Scientist: An isoleucine sits between two arginines, a greasy side chain in a highly charged stretch of helix. That is our site, on an HTH cro/C1-type domain-containing protein from Microbacteriaceae.

The target sequence is MQTNDSSQDGVILSIELLRIARGMTRKDLAEKLGKDQFWIGHRMNNRVMFKFHEIEAIAAAFGLTIEQFLAVPDAIPQPMQAVAS

The starting minibinder is SISEDIRRLLEAAEDFSDGEGSAQSVLETVDRLMENEAIREASRRFRRRVGNFERVHAALEKAGQTEALERARKELREDLRDFIEEAREELQ

In silico complex, binder last:
């Protein structure tokens, strides 16, 4: 199974919210997945659709189930212990 | 004209990244750029990134995550630069 336009936007948004809140670059996430910045860039720029197993790996990289990962855009993220100290 | 629309996009995106403008001004200009077949695909991709950024920015602003907001704004400016470079190449 692969994403359609609606699902792709949701996946992209979940990735952006989670990685930015955690101070990760797109390259940081790609490396955690064993990929490079071009792999992630092609998908974030919607040149390549995410496949299901890729979404599973991304959710796991954030420590989430797929259901939790996809729900992130519907829930405003609480501060992630964003520390000014 | 397309040159005029690119200039408008740069102005709108600079205002937006400074917190002075709105995503709507950027999106309207990108929608006009999408009328040009040579850059339609690139314009559609950039439009998607602006829409996602708008939602990310709103969520981070509400959560008070100032450093994350600045990271998001910096990344949008980089996305804009990449789009302008791609558009210029396609239009040569």
């Amino acid at each position: 199974m692969q994403t359609n336009d609606s699902s792709q936007d949701g996946v992209i948004l979940s990735i952006e919210l989670l990685r930015i809140a955690r101070g990760m670059t797109r390259k940081d996430l790609a490396e955690k997945l064993g990929k490079d910045q071009f792999w992630i860039g092609h998908r974030m720029n919607n040149r390549v659709m995410f496949k299901f197993h890729e979404i599973e790996a991304i959710a796991a990289a954030f420590g989430l189930t797929i259901e939790q990962f996809l729900a992130v855009p519907d829930a405003i993220p609480q501060p992630m212990q964003a520390v000014a100290s | 004209s397309i040159s005029e629309d690119i200039r408008r996009l740069l102005e709108a995106a600079e205002d937006f990244s400074d917190g002075e403008g709105s995503a709507q001004s950027v999106l309207e200009t990108v929608d006009r750029l999408m009328e040009n077949e040579a850059i339609r695909e690139a314009s559609r991709r950039f439009r998607r990134r602006v829409g996602n950024f708008e939602r990310v920015h709103a969520a981070l602003e509400k959560a008070g995550q100032t450093e994350a907001l600045e990271r998001a704004r910096k990344e949008l400016r980089e996305d804009l630069r990449d789009f302008i470079e791609e558009a210029r190449e396609e239009l040569q």

How do they meet?

Colleague: Every structure and binding effect here comes from computation, not measurement. The isoleucine is the target's Ile20, and the binder lays its third and fourth helices across that region. The third reaches the target's Asp9, Leu13, Leu17, Asn45 and Asn46, while the fourth meets Arg19, Ile20 and Arg26.

Scientist: Take that as the working design, with every swap made in the binder. Is p.Glu75Asp predicted to bind less well?

Colleague: Yes, less well. Glu75, on the fourth helix, forms a salt bridge with the target's Arg19 while lying near the like-charged Glu16. Aspartate keeps the charge on a shorter arm, which may matter in this setting, but the mutant has no reliable placement to inspect.

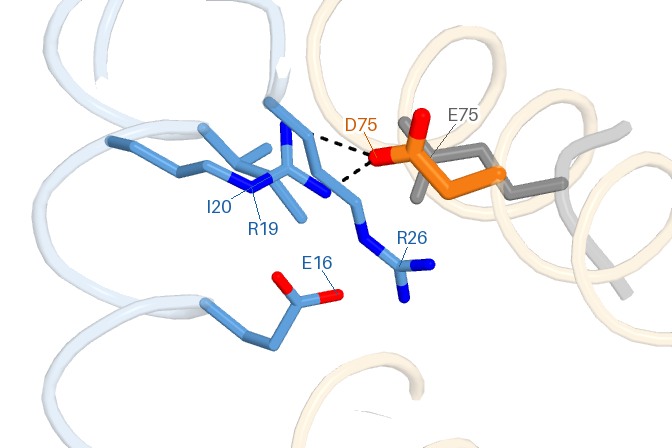
The p.Glu75Asp swap near target Glu16, Arg19 and Arg26, with the old side chain gray, the new one orange and target residues blue. The close-ups each come from a single predicted structure, whose polar contacts are dashed; a bond that most other predictions lack is treated as absent in the text.

Scientist: Sort p.Ala63Ser for me: stronger binder, weaker binder or no change?

Colleague: Weaker, by prediction. Ala63, on the third helix, has no lasting contact with the target, and the mutant's docking is uncertain. Serine is less favorable in helices than alanine, but the contacts offer no explanation.

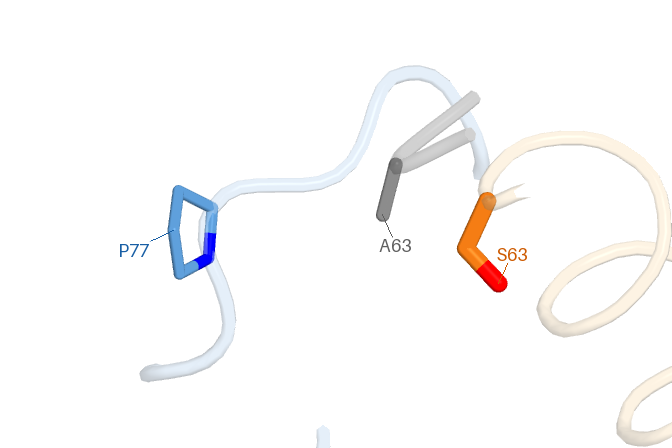
The p.Ala63Ser swap with target Pro77.

Scientist: Would I regret ordering p.Arg45His + p.Arg48Ser + p.Arg49Asp + p.Gln65Thr?

Colleague: Probably; predicted binding gets worse, with no dependable pose. The three arginines lie on the third helix. Arg45 rests against the target's Asn45 and Arg47, Arg48 pairs with its Asp9, and Arg49 hydrogen-bonds to its Asn45. The binder's loop residue Gln65 makes only glancing contact. Losing those arginine interactions could outweigh any relief of repulsion from the target's Arg47 and Arg26.

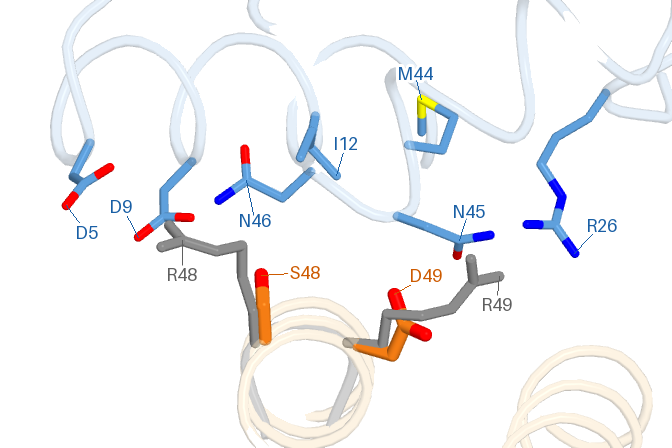
The p.Arg48Ser and p.Arg49Asp swaps laid onto the earlier pose, near target Asp9, Arg26, Asn45 and Asn46.

Scientist: Does p.Lys62Arg bind less well than the working design?

Colleague: No, it is predicted to bind better. Lys62, late in the third helix, has no regular partner, whereas arginine just brushes the target's Gln78. The binder's Arg71 also gains a hydrogen bond to the backbone of target Ala21, so the benefit may be indirect. This becomes the working design.

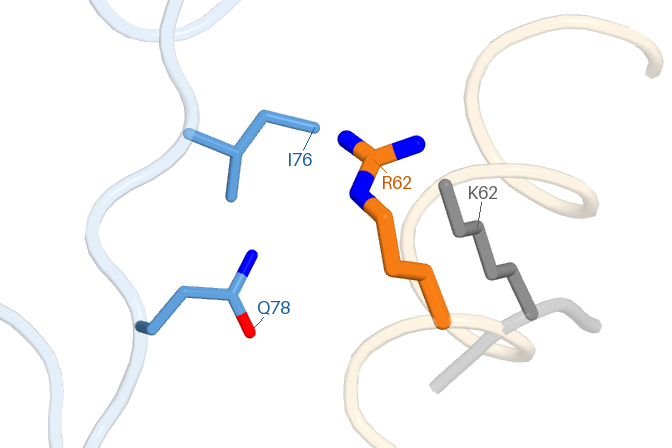
The p.Lys62Arg swap with target Ile76 and Gln78.

Scientist: Which bin does p.Arg8Ala + p.Ala68Gly fall into?

Colleague: Much weaker predicted binding, and the complex is poorly defined. Arg8 is on the binder's first helix, out of contact with the target. Ala68, on the fourth, sits against target Ile20, and glycine removes its methyl group. This pair alone cannot tell us which swap matters.

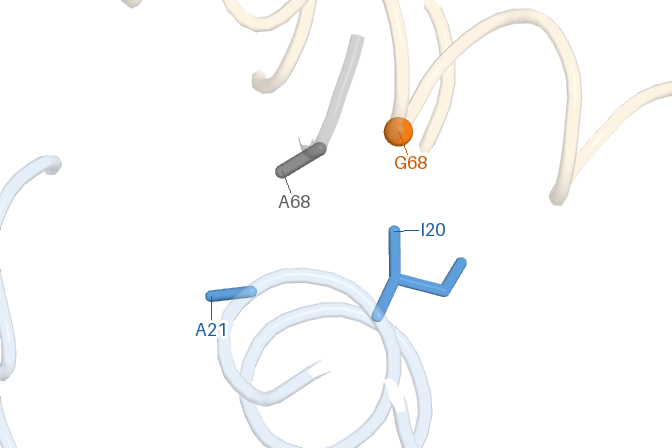
The p.Ala68Gly swap with target Ile20 and Ala21.

Scientist: Would I regret p.Ala68Gly by itself?

Colleague: Probably; predicted binding falls sharply, again without a trustworthy pose. So this swap is enough to do the damage here. My inference is that the methyl matters while the pose presses it against the target's Ile20. Glycine also tends to loosen helices.

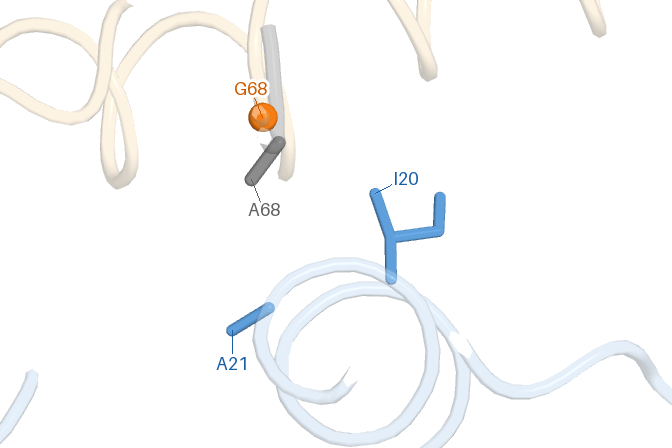
The p.Ala68Gly swap laid onto the earlier pose, beside target Ile20 and Ala21.

Scientist: Does p.Glu41Arg + p.Arg45Ala + p.Leu60Tyr + p.Arg62Ser bind less well?

Colleague: Yes, far less well in the prediction, which finds no clear docking. All four are on the third helix. Glu41 has no target partner, Arg45 lies near the target's like-charged Arg47, and Leu60 and Arg62 skim its Ile20 and Gln78. Tyrosine might crowd Ile20, and serine removes the arginine that just helped, but their effects cannot be separated.

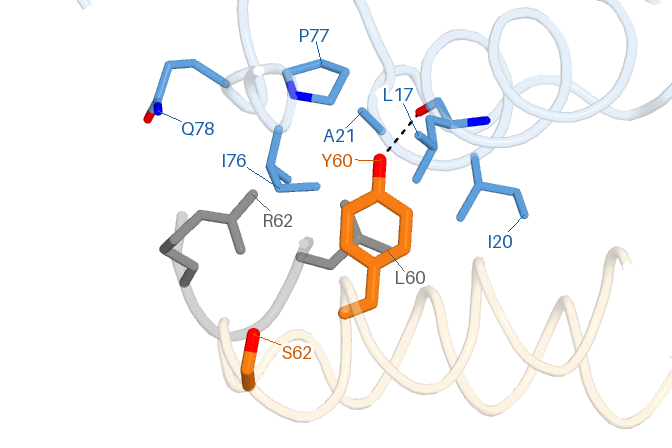
The p.Leu60Tyr and p.Arg62Ser swaps near target Leu17, Ile20 and Gln78.

Scientist: Stronger, weaker or unchanged for p.Glu37Pro + p.Arg71Gln?

Colleague: Much weaker, as modelled, with no convincing placement. Arg71, on the fourth helix, hydrogen-bonds to the target backbone at Ile20 and Ala21 and lies against Gly23. Glutamine is shorter and neutral, so it may not sustain those bonds. Proline could also reshape the binder loop holding Glu37, although that residue has no target contact.

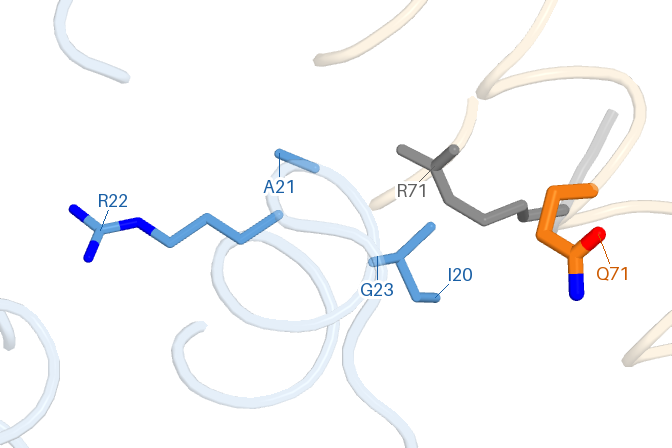
The p.Arg71Gln swap laid onto the earlier pose, near target Ile20, Ala21 and Gly23.

Scientist: Is p.Arg48Tyr + p.Gln65Val + p.Ala68Trp + p.Ala72Ile an order I'd regret?

Colleague: Probably; expected binding is far worse, and the pose is unresolved. Ala68 and Ala72 both nestle against the target's Ile20 from the fourth helix, so tryptophan and isoleucine may simply not fit. In the working design, Arg48 only grazes the target's Asn45 and Asn46, and Gln65 its Ala21. Crowding is plausible, though no swap is isolated.

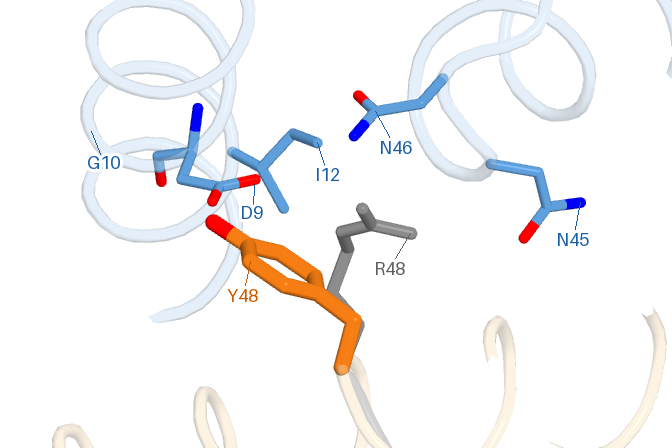
The p.Arg48Tyr swap laid onto the earlier pose, near target Asp9, Asn45 and Asn46.

Scientist: Does p.Phe16Val + p.Val56Ala + p.Arg62Glu + p.Ala68Gly lose ground?

Colleague: Yes, predicted binding drops steeply and the docking is doubtful. The mutant includes the glycine that already hurts this design. It also trims Val56, which touches the target's Leu17 from the third helix, and reverses the charge at binder position 62. Phe16, on the first helix, has no target contact, though shrinking it might disturb the fold.

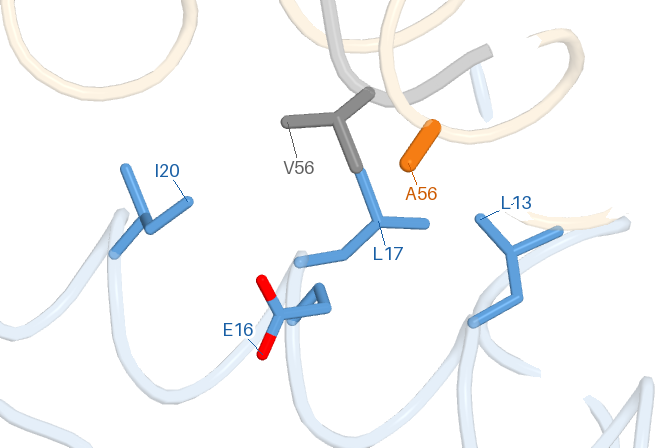
The p.Val56Ala swap near target Leu13, Leu17 and Ile20.

Scientist: How would you sort p.Ser22Thr + p.Arg49Val + p.Asn52Val + p.Glu75Asp?

Colleague: A much stronger binder, by prediction, and the new working design. On the third helix, Asn52 only skims the target's Ile12 and Leu13, whereas valine fits against both and against Asp9, plausibly covering exposed hydrocarbon. Val49 rests on the target's Asn45 and removes a positive charge near its Arg26. Asp75 keeps the bridge to target Arg19 and now touches Arg26. Thr22, in a binder loop, stays out of contact.

The pose shifts too. The binder's Arg45 gains a backbone hydrogen bond to target Asn46, and Arg48 bonds to the backbone of target Asp5. Meanwhile, Ala68 eases off target Ile20, and Arg71 lets go of target Ala21 and Gly23. Since Asp75 hurts on its own in the starting design, context evidently matters, and the credit belongs to the combination.

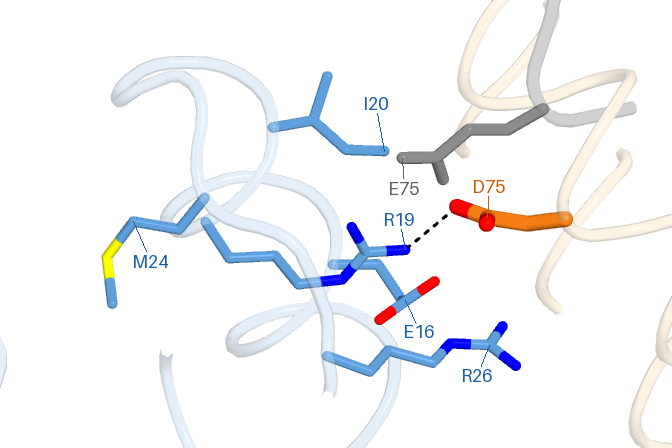
The p.Glu75Asp swap near target Glu16, Arg19 and Arg26.

Scientist: Would I regret p.Val52Ile + p.Asp79Glu?

Colleague: Probably; computed binding is far worse. Ile52 still meets the target's Asp9, Ile12 and Leu13, and Glu79, on the fourth helix, keeps the aspartate's salt bridge to target Arg26. Yet the Arg45 backbone and Arg48 both lose their hydrogen bonds to target Asn46. Each swap adds just one carbon, perhaps enough to nudge the binder out of position.

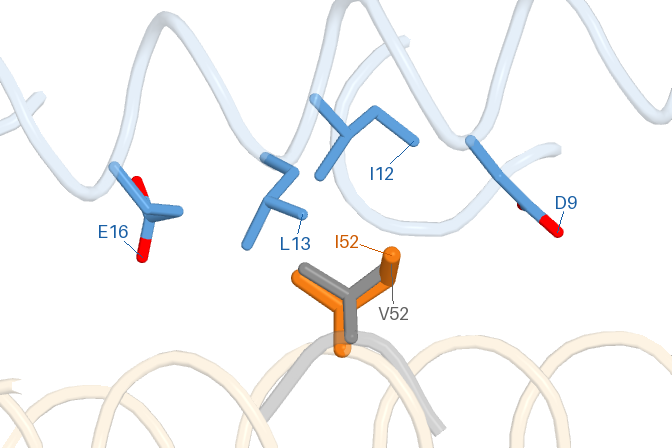
The p.Val52Ile swap with target Asp9, Ile12 and Leu13.

Scientist: Does p.Ala59Lys + p.Leu60Gln + p.Ala72Leu + p.Asp75Ala bind less well?

Colleague: Yes, far less well by prediction, with no settled pose. Alanine cannot make Asp75's salt bridge to target Arg19, and glutamine replaces Leu60's greasy contact with target Ile20 with a polar group. Ala59 lies lightly against the target's Leu17 and Ile76, and Ala72 against Ile20, and both gain bulk. Any of these could contribute.

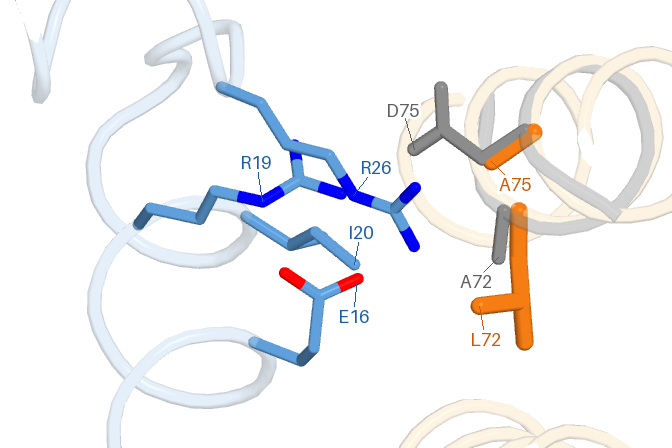
The p.Asp75Ala and p.Ala72Leu swaps laid onto the earlier pose, near target Arg19, Ile20 and Arg26.

Scientist: Which bin for p.Arg48Glu + p.Val56Leu?

Colleague: Much weaker predicted binding. Arg48 now forms salt bridges with the target's Asp5 and Asp9 and hydrogen-bonds to the Asp5 backbone and Asn46. Glutamate gives all that up and faces those aspartates with their own charge. The Arg45 backbone bond to target Asn46 goes too. Leu56 fits more closely than valine against the target's Leu13, Glu16, Leu17 and Ile20, so I suspect the charge reversal most.

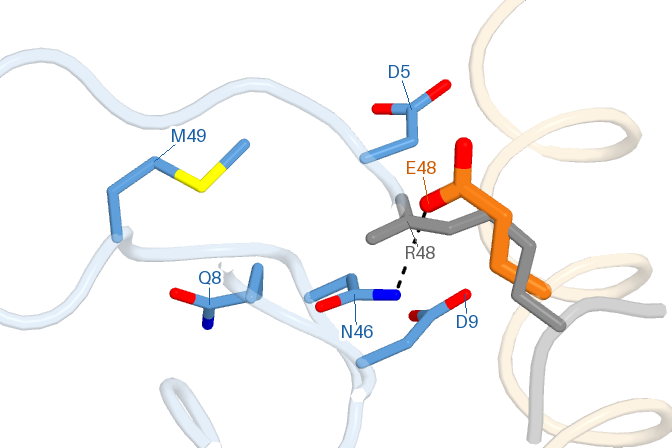
The p.Arg48Glu swap near target Asp5, Asp9 and Asn46.

Scientist: Would I regret ordering p.Met34Ile + p.Arg62Ala?

Colleague: Not really; predicted binding is about the same, and the working design stays. Position 34, on the binder's second helix, is out of contact either way. Arg62 lies against the target's Pro77 and hydrogen-bonds to its backbone, and alanine loses both interactions. That contact seems dispensable in this pose, unless the other swap compensates.

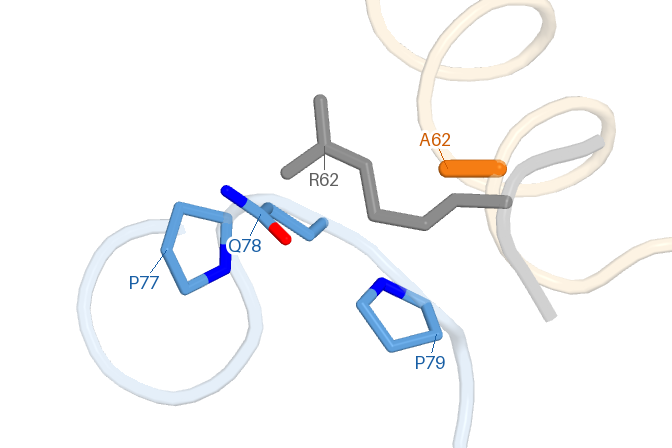
The p.Arg62Ala swap near target Pro77 and Gln78.

Scientist: Does p.Val49Ile + p.Arg55Lys + p.Ala59Met + p.Ala68Ser bind less well?

Colleague: Yes, less well, as computed. Ile49 keeps the contact with target Asn45, Lys55 on the third helix keeps arginine's contact with target Leu13, and Ser68 still skims target Ile20. Met59 even reaches snugly to the target's Leu17 and Pro73. The contacts don't account for the decline.

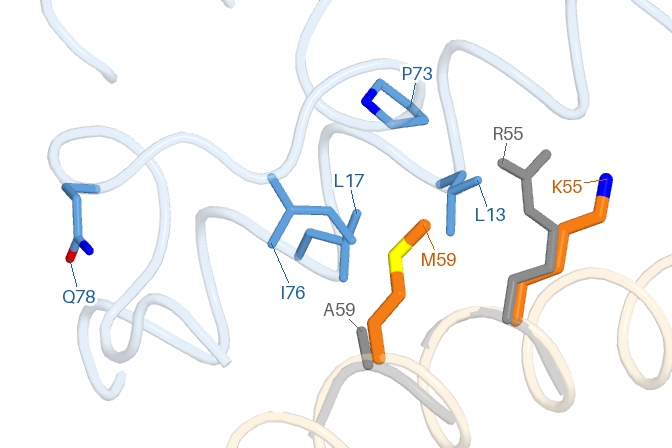
The p.Ala59Met and p.Arg55Lys swaps near target Leu13, Leu17 and Pro73.

Scientist: Stronger, weaker or no change for p.Arg48Asn + p.Val52Tyr + p.Arg55Phe + p.Arg62Ser?

Colleague: Far weaker in the prediction, and the docking becomes unreliable. Asparagine lacks the charge Arg48 offers the target's Asp5 and Asp9. Tyrosine may be too large for Val52's place against target Ile12 and Leu13, and phenylalanine puts a rigid ring where Arg55 meets that leucine. Losing Arg62's contact with target Pro77 looks less important, given the alanine mutant.

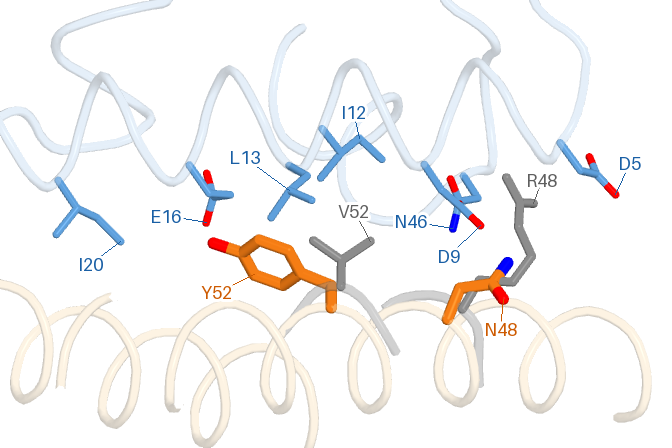
The p.Arg48Asn and p.Val52Tyr swaps laid onto the earlier pose, near target Asp5, Asp9, Ile12 and Leu13.

Scientist: Is p.Ser17Arg + p.Ala68Gly one I'd regret?

Colleague: No, predicted binding improves, and both swaps are kept. Position 17, on the binder's first helix, has no lasting target contact before or after. Gly68 only grazes the target's Ile20, as alanine has since the pose shifted, which may be why the methyl can now go. Arg48 even loses its hydrogen bond to target Asn46. The contacts don't explain the gain, and neither swap can claim it alone.

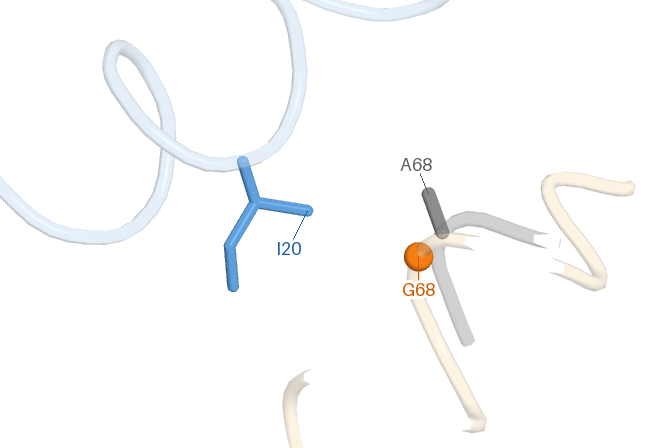
The p.Ala68Gly swap with target Ile20.

Scientist: Which design comes out best overall?

Colleague: That one, with a confidently modelled interface and far better predicted binding than the start. It carries p.Ser17Arg + p.Ser22Thr + p.Arg49Val + p.Asn52Val + p.Lys62Arg + p.Ala68Gly + p.Glu75Asp.

Its sequence is SISEDIRRLLEAAEDFRDGEGTAQSVLETVDRLMENEAIREASRRFRRVVGVFERVHAALERAGQTEGLERARKDLREDLRDFIEEAREELQ

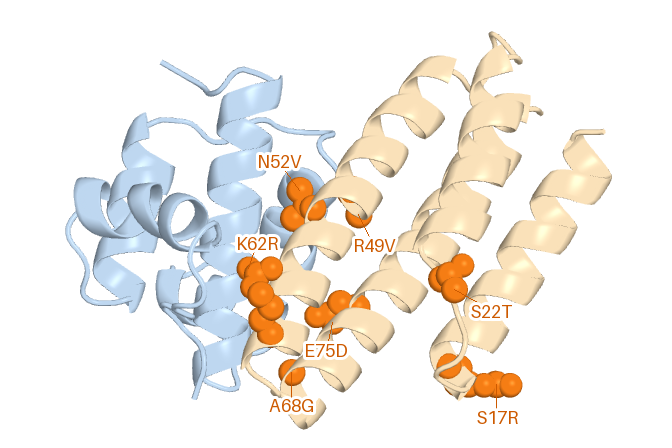
The whole final complex, with the target pale blue, the binder pale orange and side chains that differ from the start as orange spheres.

Scientist: So what does this target want from a binder?

Colleague: The predictions favor a compact greasy center with complementary charges around it. The binder's Val52, Val56 and Leu60 cover the target's Ile12, Leu13, Leu17 and Ile20, helped by Arg55 and Arg71, while Val49 rests on target Asn45. They favor arginine at binder position 48, facing target Asp5 and Asp9, with the Arg45 backbone bonded to target Asn46. On the fourth helix, they favor acids: Asp75, Asp79 and Glu86 pair with the target's Arg19, Arg26 and Arg47, respectively.

They lean against a negative charge at binder position 48, losing the acid at 75, and extra bulk at 52, 68 or 72, although that evidence comes from combined swaps. They also favor judging a swap in context, since Gly68 and Asp75 each hurt alone in an earlier design yet belong to the best one.